Mutations in a minibinder designed against a YbaB/EbfC family protein

The target is a YbaB/EbfC family DNA-binding protein from Cytophagaceae.

Target sequence: MQTQTIEGIKSQLENFRSNLIEEFQDANQRVKLKINGHFKIIELKVPDDLRTEEIERIVPELFTKAIESIGNRIRQKLEEMQTVPN

Starting binder sequence: SEEFVRRLAKVAKFVERKVEKLLEKIIESGGEITEEDEEDYIEIIRKVIEQMKKEIVDPAAAEAYLERLES

In silico complex, binder last:
């Protein structure tokens, strides 16, 4: 019973993370990062005319933002799974 | 460039490994998220920022993010 519950929770969370896809853009909407709940990069779109220094500033900032947002979504899902609705 | 994408993917794998370990710990201990688990998650983000400094090199962006976490 407990083993099935734990594996059921892991499986449900795995499916949630795999289906969680979020998109992030910089302030000028030139760089796009699409990433899933396993932090797998689905799409990274960078205009050809961006300088290397700009890319190295913008992309880490977007990735950091994505980690925070996705982490919050995963935490919320875990809390939902622990709080049994009526 | 290919090298930049490769380095970013390396950081992404690092974060997935750390988050997966934390999630397994939480699930196996009954699924309640504790204050200690919240602190562990913040530490993961800090380590990811350090890994990005090592692989991608934009210390200004990393420091700005750390300041937001500390607030």
């Amino acid at each position: 019973m407990q083993t099935q519950t734990i594996e059921g929770i892991k499986s449900q969370l795995e499916n949630f993370r795999s289906n969680l896809i979020e998109e992030f853009q910089d302030a000028n909407q030139r760089v796009k990062l699409k990433i899933n709940g396993h932090f797998k990069i689905i799409e990274l779109k960078v205009p050809d005319d961006l300088r290397t220094e700009e890319i190295e500033r913008i992309v880490p900032e977007l990735f950091t933002k994505a980690i925070e947002s996705i982490g919050n979504r995963i935490r919320q899902k875990l809390e939902e799974m622990q709080t049994v609705p009526n | 460039s290919e090298e930049f994408v490769r380095r970013l993917a390396k950081v992404a794998k690092f974060v997935e490994r750390k988050v997966e370990k934390l999630l397994e710990k939480i699930i196996e201990s009954g699924g309640e998220i504790t204050e200690e688990d919240e602190e562990d998650y913040i530490e993961i983000i800090r380590k990811v920022i350090e890994q990005m400094k090592k692989e991608i090199v934009d210390p200004a962006a990393a420091e700005a993010y750390l300041e937001r976490l500390e607030s």

All structures, and all judgments of whether a mutation strengthens, weakens or preserves binding, are computed rather than measured.

For the A9S variant, predicted binding to the target improves over the starting design. Ala9, in the binder's first helix, has no consistent contact with the target, and serine only grazes target Ile41. The mutation adds a hydroxyl group at the edge of the interface, but so light a contact does not explain the gain. The A9S variant becomes the working design.

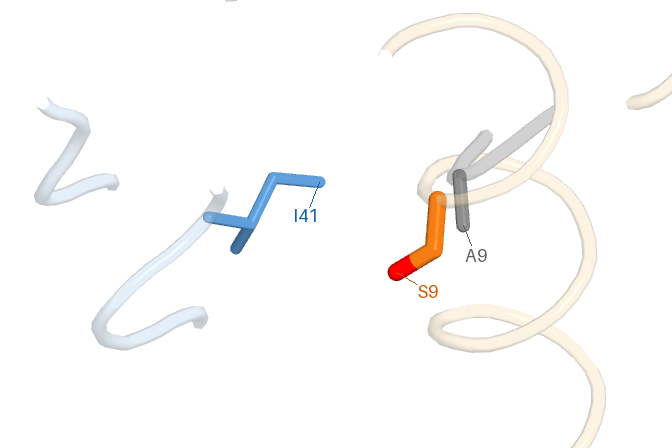
The A9S site with target Ile41, showing the old side chain in gray, the new one in orange and the target in blue. These views use one predicted model apiece and draw its polar contacts as dashes; some don't hold up in repeat predictions, and the text doesn't count them.

Predicted affinity after L8N stands far below that of the working design. Leu8, in the binder's first helix, rests against target Ile41 and Phe63, whereas the asparagine variant cannot be placed on the target with confidence. A polar amide is probably a poor substitute for leucine on this hydrophobic surface, which offers little to hydrogen bond with. Leu8 is retained.

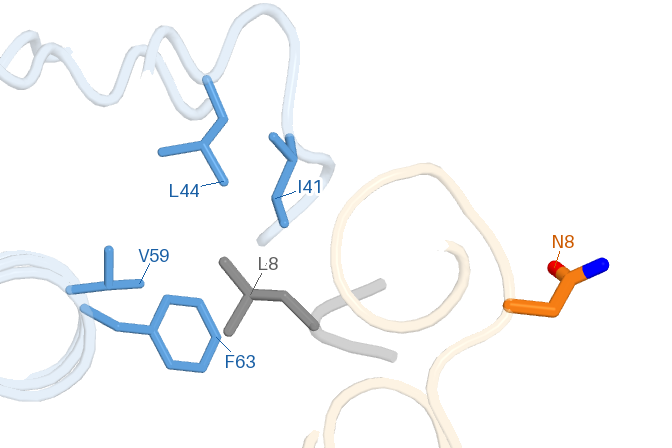
The L8N variant superimposed on the earlier design's pose, with target Ile41, Leu44, Val59 and Phe63.

The I27Q variant is predicted to bind less strongly. Near the end of the binder's first helix, Ile27 lies against target Ile9 and Lys10, and glutamine keeps only the Lys10 contact. Binder Glu28 also loses its salt bridge to Lys10, although binder Ile45 gains contact with target Glu68. The site appears to prefer a branched hydrocarbon that can cover Ile9, and isoleucine stays.

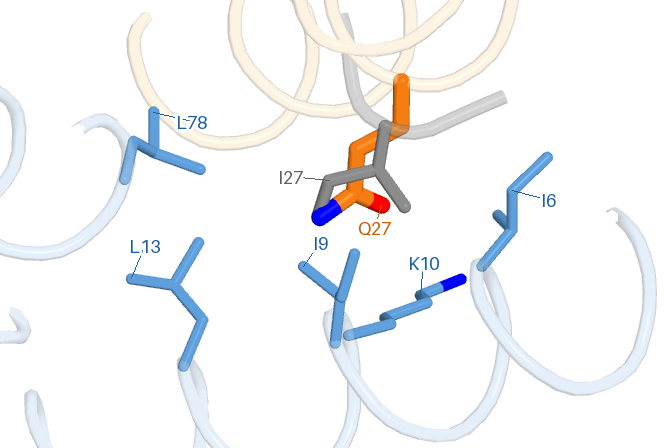
The I27Q site with target Ile6, Ile9, Lys10, Leu13 and Leu78.

For the G30A variant, we would expect binding to be weaker than that of the working design. Position 30 lies in the loop between the binder's helices and only brushes target Gln82 with either residue. Contacts even appear elsewhere, including a hydrogen bond from the backbone of binder Gly31 to Gln82, so the interface does not account for the loss. The turn may need a backbone conformation that glycine adopts more easily than alanine. The mutation is dropped.

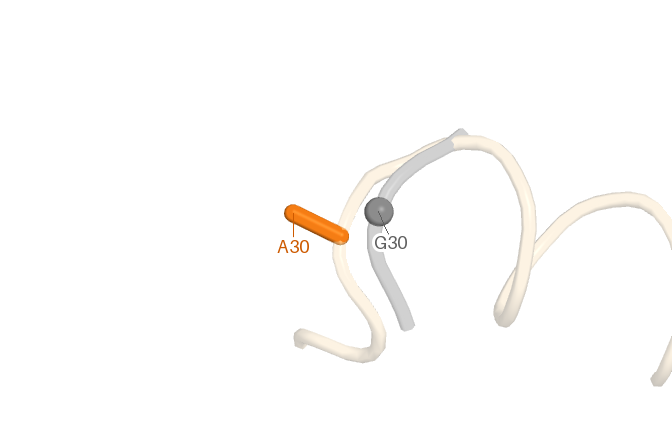
The G30A site, with no target residue near enough to be drawn.

Once E28L is in the sequence, predicted affinity is essentially unchanged. Glu28, toward the end of the binder's first helix, lies against target Lys10 and forms a salt bridge with it. Leucine gives up both interactions and touches target Ile6 instead. The new hydrophobic contact may offset the lost charge pair, or neither may contribute much. The working design keeps Glu28.

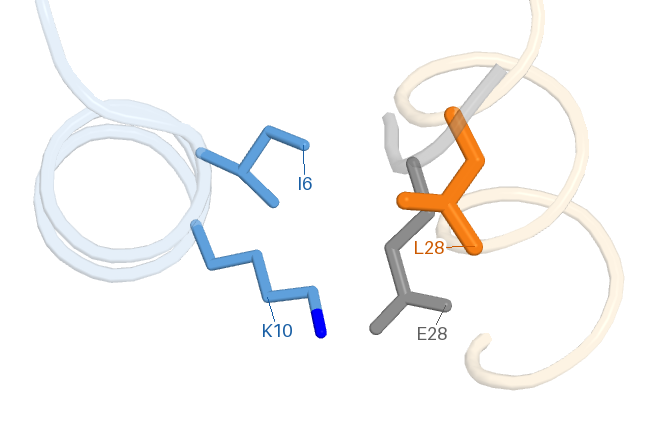
The E28L site with target Ile6 and Lys10.

For the V48I variant, predicted binding deteriorates. Val48, in the binder's second helix, sits against target Phe63 and Ile67. Isoleucine is larger by one methylene group yet makes no consistent target contact, while binder Leu23 picks up target Leu78. The extra bulk probably disturbs a close fit instead of extending it, so valine remains.

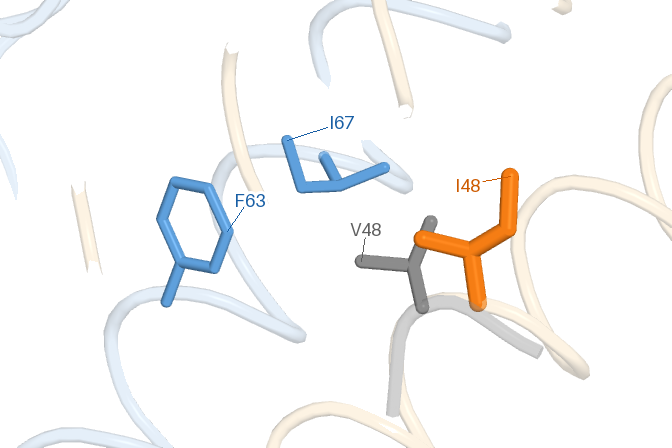
The V48I site with target Phe63 and Ile67.

Predicted affinity after V15A stands above that of the working design. Val15, midway along the binder's first helix, presses on target Phe39, which alanine touches only lightly. The surrounding contacts rearrange. Binder Ala12 moves from target Phe63 to Phe39, and binder Leu8 and Val11 lose target Ile41 and Phe63, respectively. In the second helix, Tyr41 gains a hydrogen bond to the backbone of target Gly71, and Ile45 reaches target Glu68. The smaller side chain may let both helices settle more favorably, and alanine also suits a helix better than valine does. V15A joins A9S in the working design.

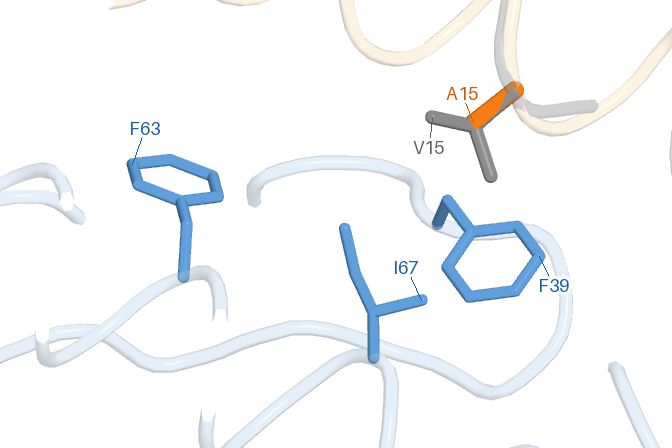
The V15A site with target Phe39, Phe63 and Ile67.

The I45K variant is predicted to bind more strongly. Ile45, in the binder's second helix, contacts target Ile67 and Glu68. Lysine preserves both contacts and adds a salt bridge to Glu68, while binder Ala12 gains target Ile41 and binder Ile49 gains Ile67. Lysine probably suits this boundary between hydrophobic and acidic surface because its methylene chain can lie along one while its amino group pairs with the other. The working design now carries A9S+V15A+I45K.

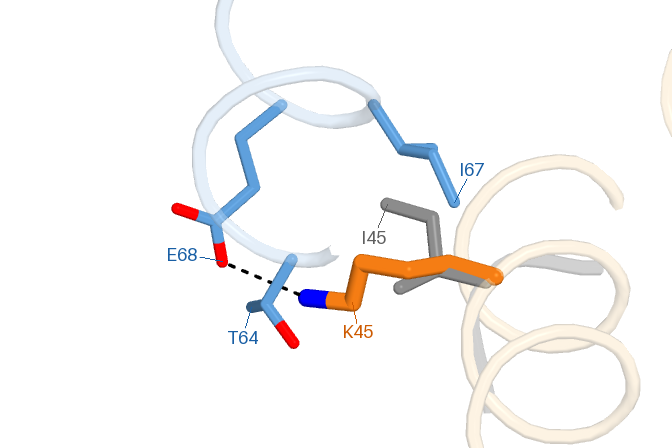
The I45K site with target Thr64, Ile67 and Glu68.

For the I56L variant, we would expect weaker binding than for the working design. Ile56, at the end of the binder's second helix, touches target Ile55, Glu56, Val59 and Pro60, of which leucine keeps only Pro60. Binder Phe4, Leu8 and Ala12 gain hydrophobic contacts, but binder Tyr41 loses its packing against target Ile67 and its hydrogen bond to target Gly71. Because the two side chains are isomers, the position of the branch is the likely cause. Ile56 is kept.

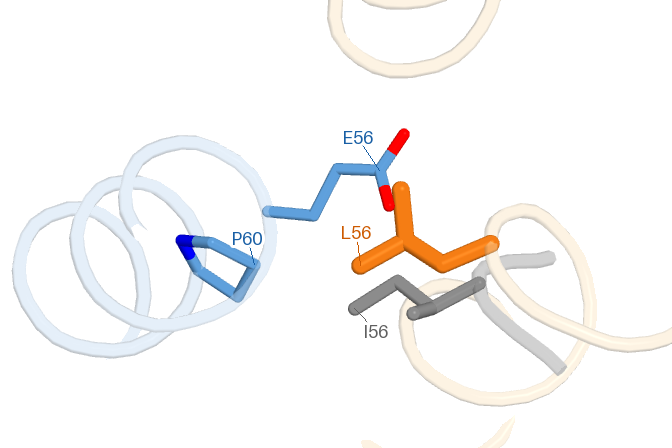
The I56L site with target Glu56 and Pro60, the earlier binder superimposed on the new pose.

With K53R in the sequence, predicted affinity is lower. Lysine and arginine at this second-helix position both lie against target Pro60, and both are positively charged. The differences arise farther away, where binder Glu28 loses contact with target Ile6 and binder Tyr41 loses its hydrogen bond to target Gly71. The bulkier guanidinium group may shift the binder slightly, but the local contacts offer no clear explanation. Lysine stays.

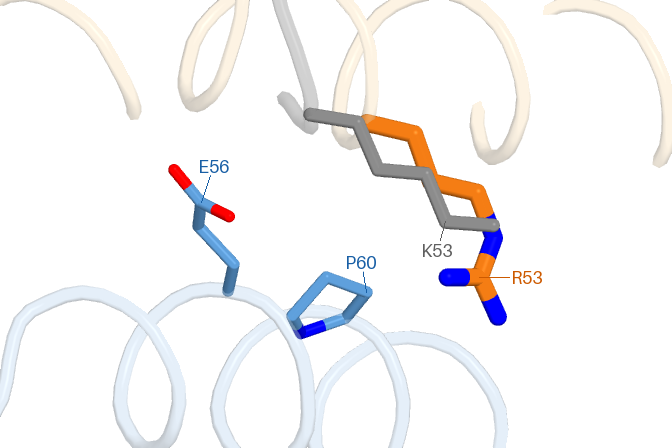
The K53R site with target Glu56 and Pro60.

For the M52I variant, modelled binding deteriorates. Met52, in the binder's second helix, lies on target Phe63. Isoleucine keeps that contact and adds target Pro60, and binder Ile26 gains target Leu78. However, binder Tyr41 again loses its interactions with target Ile67 and Gly71. A rigid side chain that branches near the backbone may fit against Phe63 less readily than flexible methionine, displacing the helix. The mutation is not carried forward.

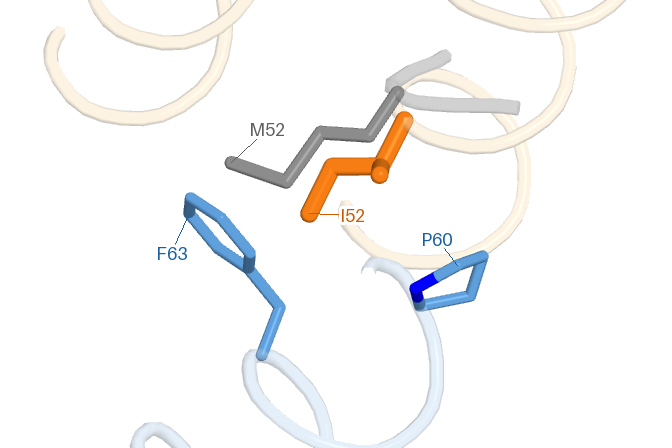
The M52I site with target Pro60 and Phe63.

Predicted affinity after I49D falls far below that of the working design. Ile49, in the binder's second helix, spans target Phe63, Thr64 and Ile67, whereas aspartate offers just a hydrogen bond to Thr64. Binder Phe4, Leu8 and Ala12 gain contacts, but others are lost, including that of binder Tyr41 with target Ile67. The hydrogen bond probably cannot repay the cost of removing hydrophobic packing and placing a charge against a largely nonpolar patch. Ile49 is retained.

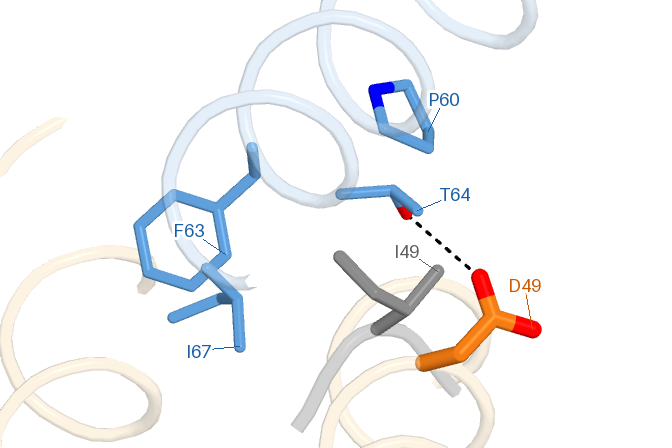
The I49D site with target Pro60, Phe63, Thr64 and Ile67.

The E28V variant is predicted to bind about as strongly as the working design. Binder Glu28 now touches target Ile6 as well as pairing with target Lys10. Valine forms no salt bridge and only skims Ile6, and the backbone of binder Gly31 loses its hydrogen bond to target Gln82. Together with E28L, this suggests that the Glu28 salt bridge is dispensable. With no gain from the mutation, glutamate stays.

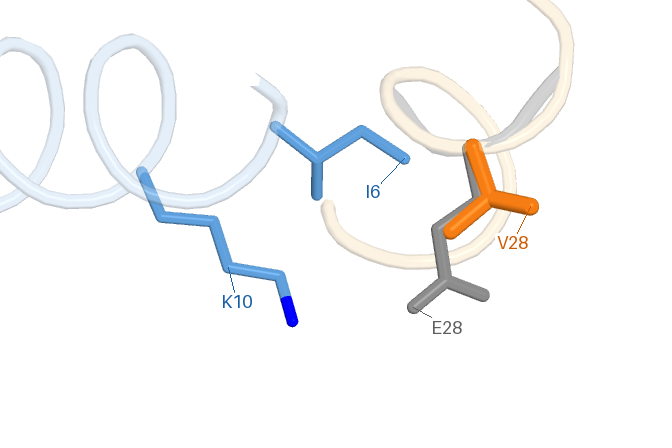
The E28V site with target Ile6 and Lys10.

For the V19I variant, we would expect binding to be much weaker than that of the working design. Both residues rest on target Phe39 from the binder's first helix. With isoleucine, however, binder Ala15 loses Phe39, and binder Glu28 and Ile33 lose target Ile6 and Leu78, respectively. The added bulk may prop the helix away from the target, a reading consistent with the benefit of a smaller residue one turn away at position 15. Val19 is kept.

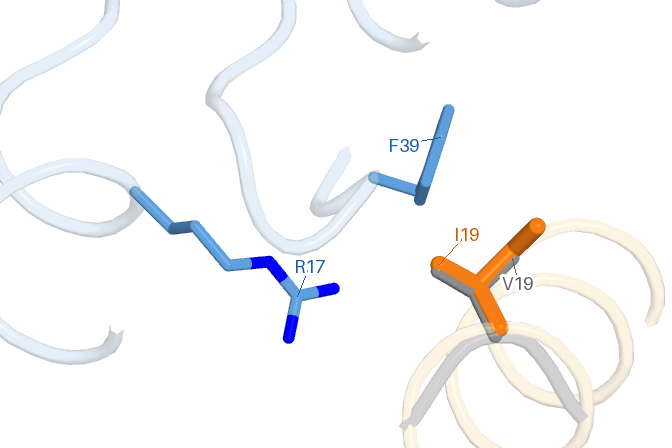
The V19I site with target Arg17 and Phe39.

Once L8M is introduced, predicted affinity is lower. Binder Leu8 contacts target Phe63, whereas methionine contacts target Val59 instead. Binder Phe4 leaves target Leu44 for Glu56, Val59 and Pro60, and binder Ala12 loses target Ile41, suggesting that this end of the first helix shifts. Methionine is better tolerated than asparagine was, so the site appears to need hydrophobic character first and the shape of leucine second. Leucine remains.

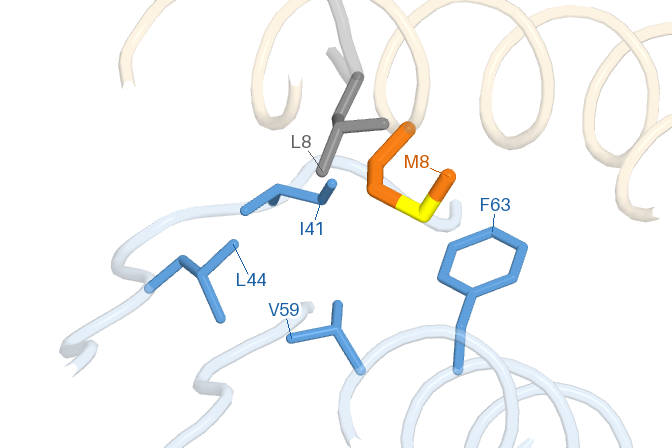
The L8M site with target Ile41, Leu44, Val59 and Phe63.

For the V48I variant, now made with V15A and I45K present, predicted binding deteriorates sharply. Isoleucine keeps the contact that binder Val48 makes with target Ile67, but binder Tyr41 loses its own packing there, and binder Ala12 loses target Phe39. New contacts with target Val59 and Pro60 evidently do not compensate. The loss in both backgrounds suggests that this site has no room for a larger side chain, and Val48 is retained.

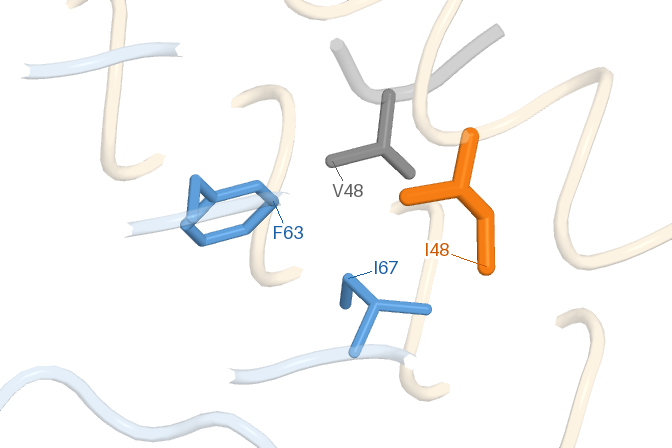
The V48I mutation in the updated working design, with target Phe63 and Ile67.

The best design overall is A9S+V15A+I45K, which has a confidently modelled interface and is predicted to bind far better than the starting design.

Final binder sequence: SEEFVRRLSKVAKFAERKVEKLLEKIIESGGEITEEDEEDYIEIKRKVIEQMKKEIVDPAAAEAYLERLES

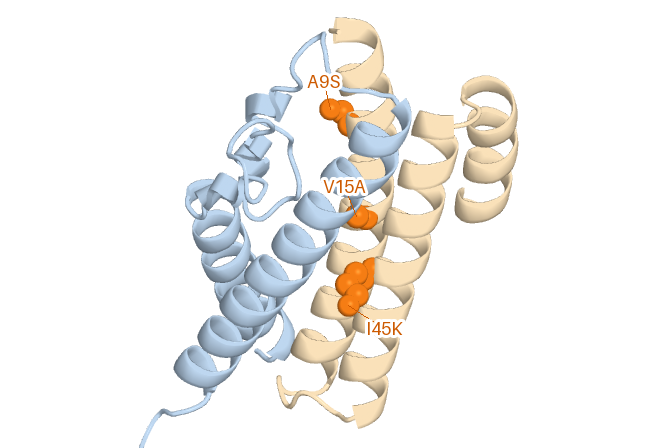
The final complex, with the target in pale blue, the binder in pale orange and the side chains that differ from the start as orange spheres.

The predictions favor a binder whose two helices fit closely against the target's hydrophobic surface. Binder Leu8, Ile49 and Met52 cover target Phe63, with Val48 and Ile49 on target Ile67. Binder Ile56 meets the patch around target Val59 and Pro60, and binder Ile27 covers target Ile6 and Ile9. These positions favor nonpolar side chains of a particular shape, while target Phe39 is best met by small ones, alanine at binder position 15 and valine at 19. Binder Phe4, Glu16, Leu23, Ile33 and Tyr41 also carry the modelled interface but were not mutated. The Tyr41 hydrogen bond to the backbone of target Gly71 disappears in several variants predicted to be weaker, so it may be worth preserving.

At the margins, the predictions favor lysine at binder position 45 to pair with target Glu68, along with Ser9, Gly30 and Lys53, while position 28 accepts glutamate, leucine or valine. They disfavor polar or charged residues at binder positions 8, 27 and 49, added bulk at 19 and 48, and even conservative hydrophobic replacements at 8, 52 and 56.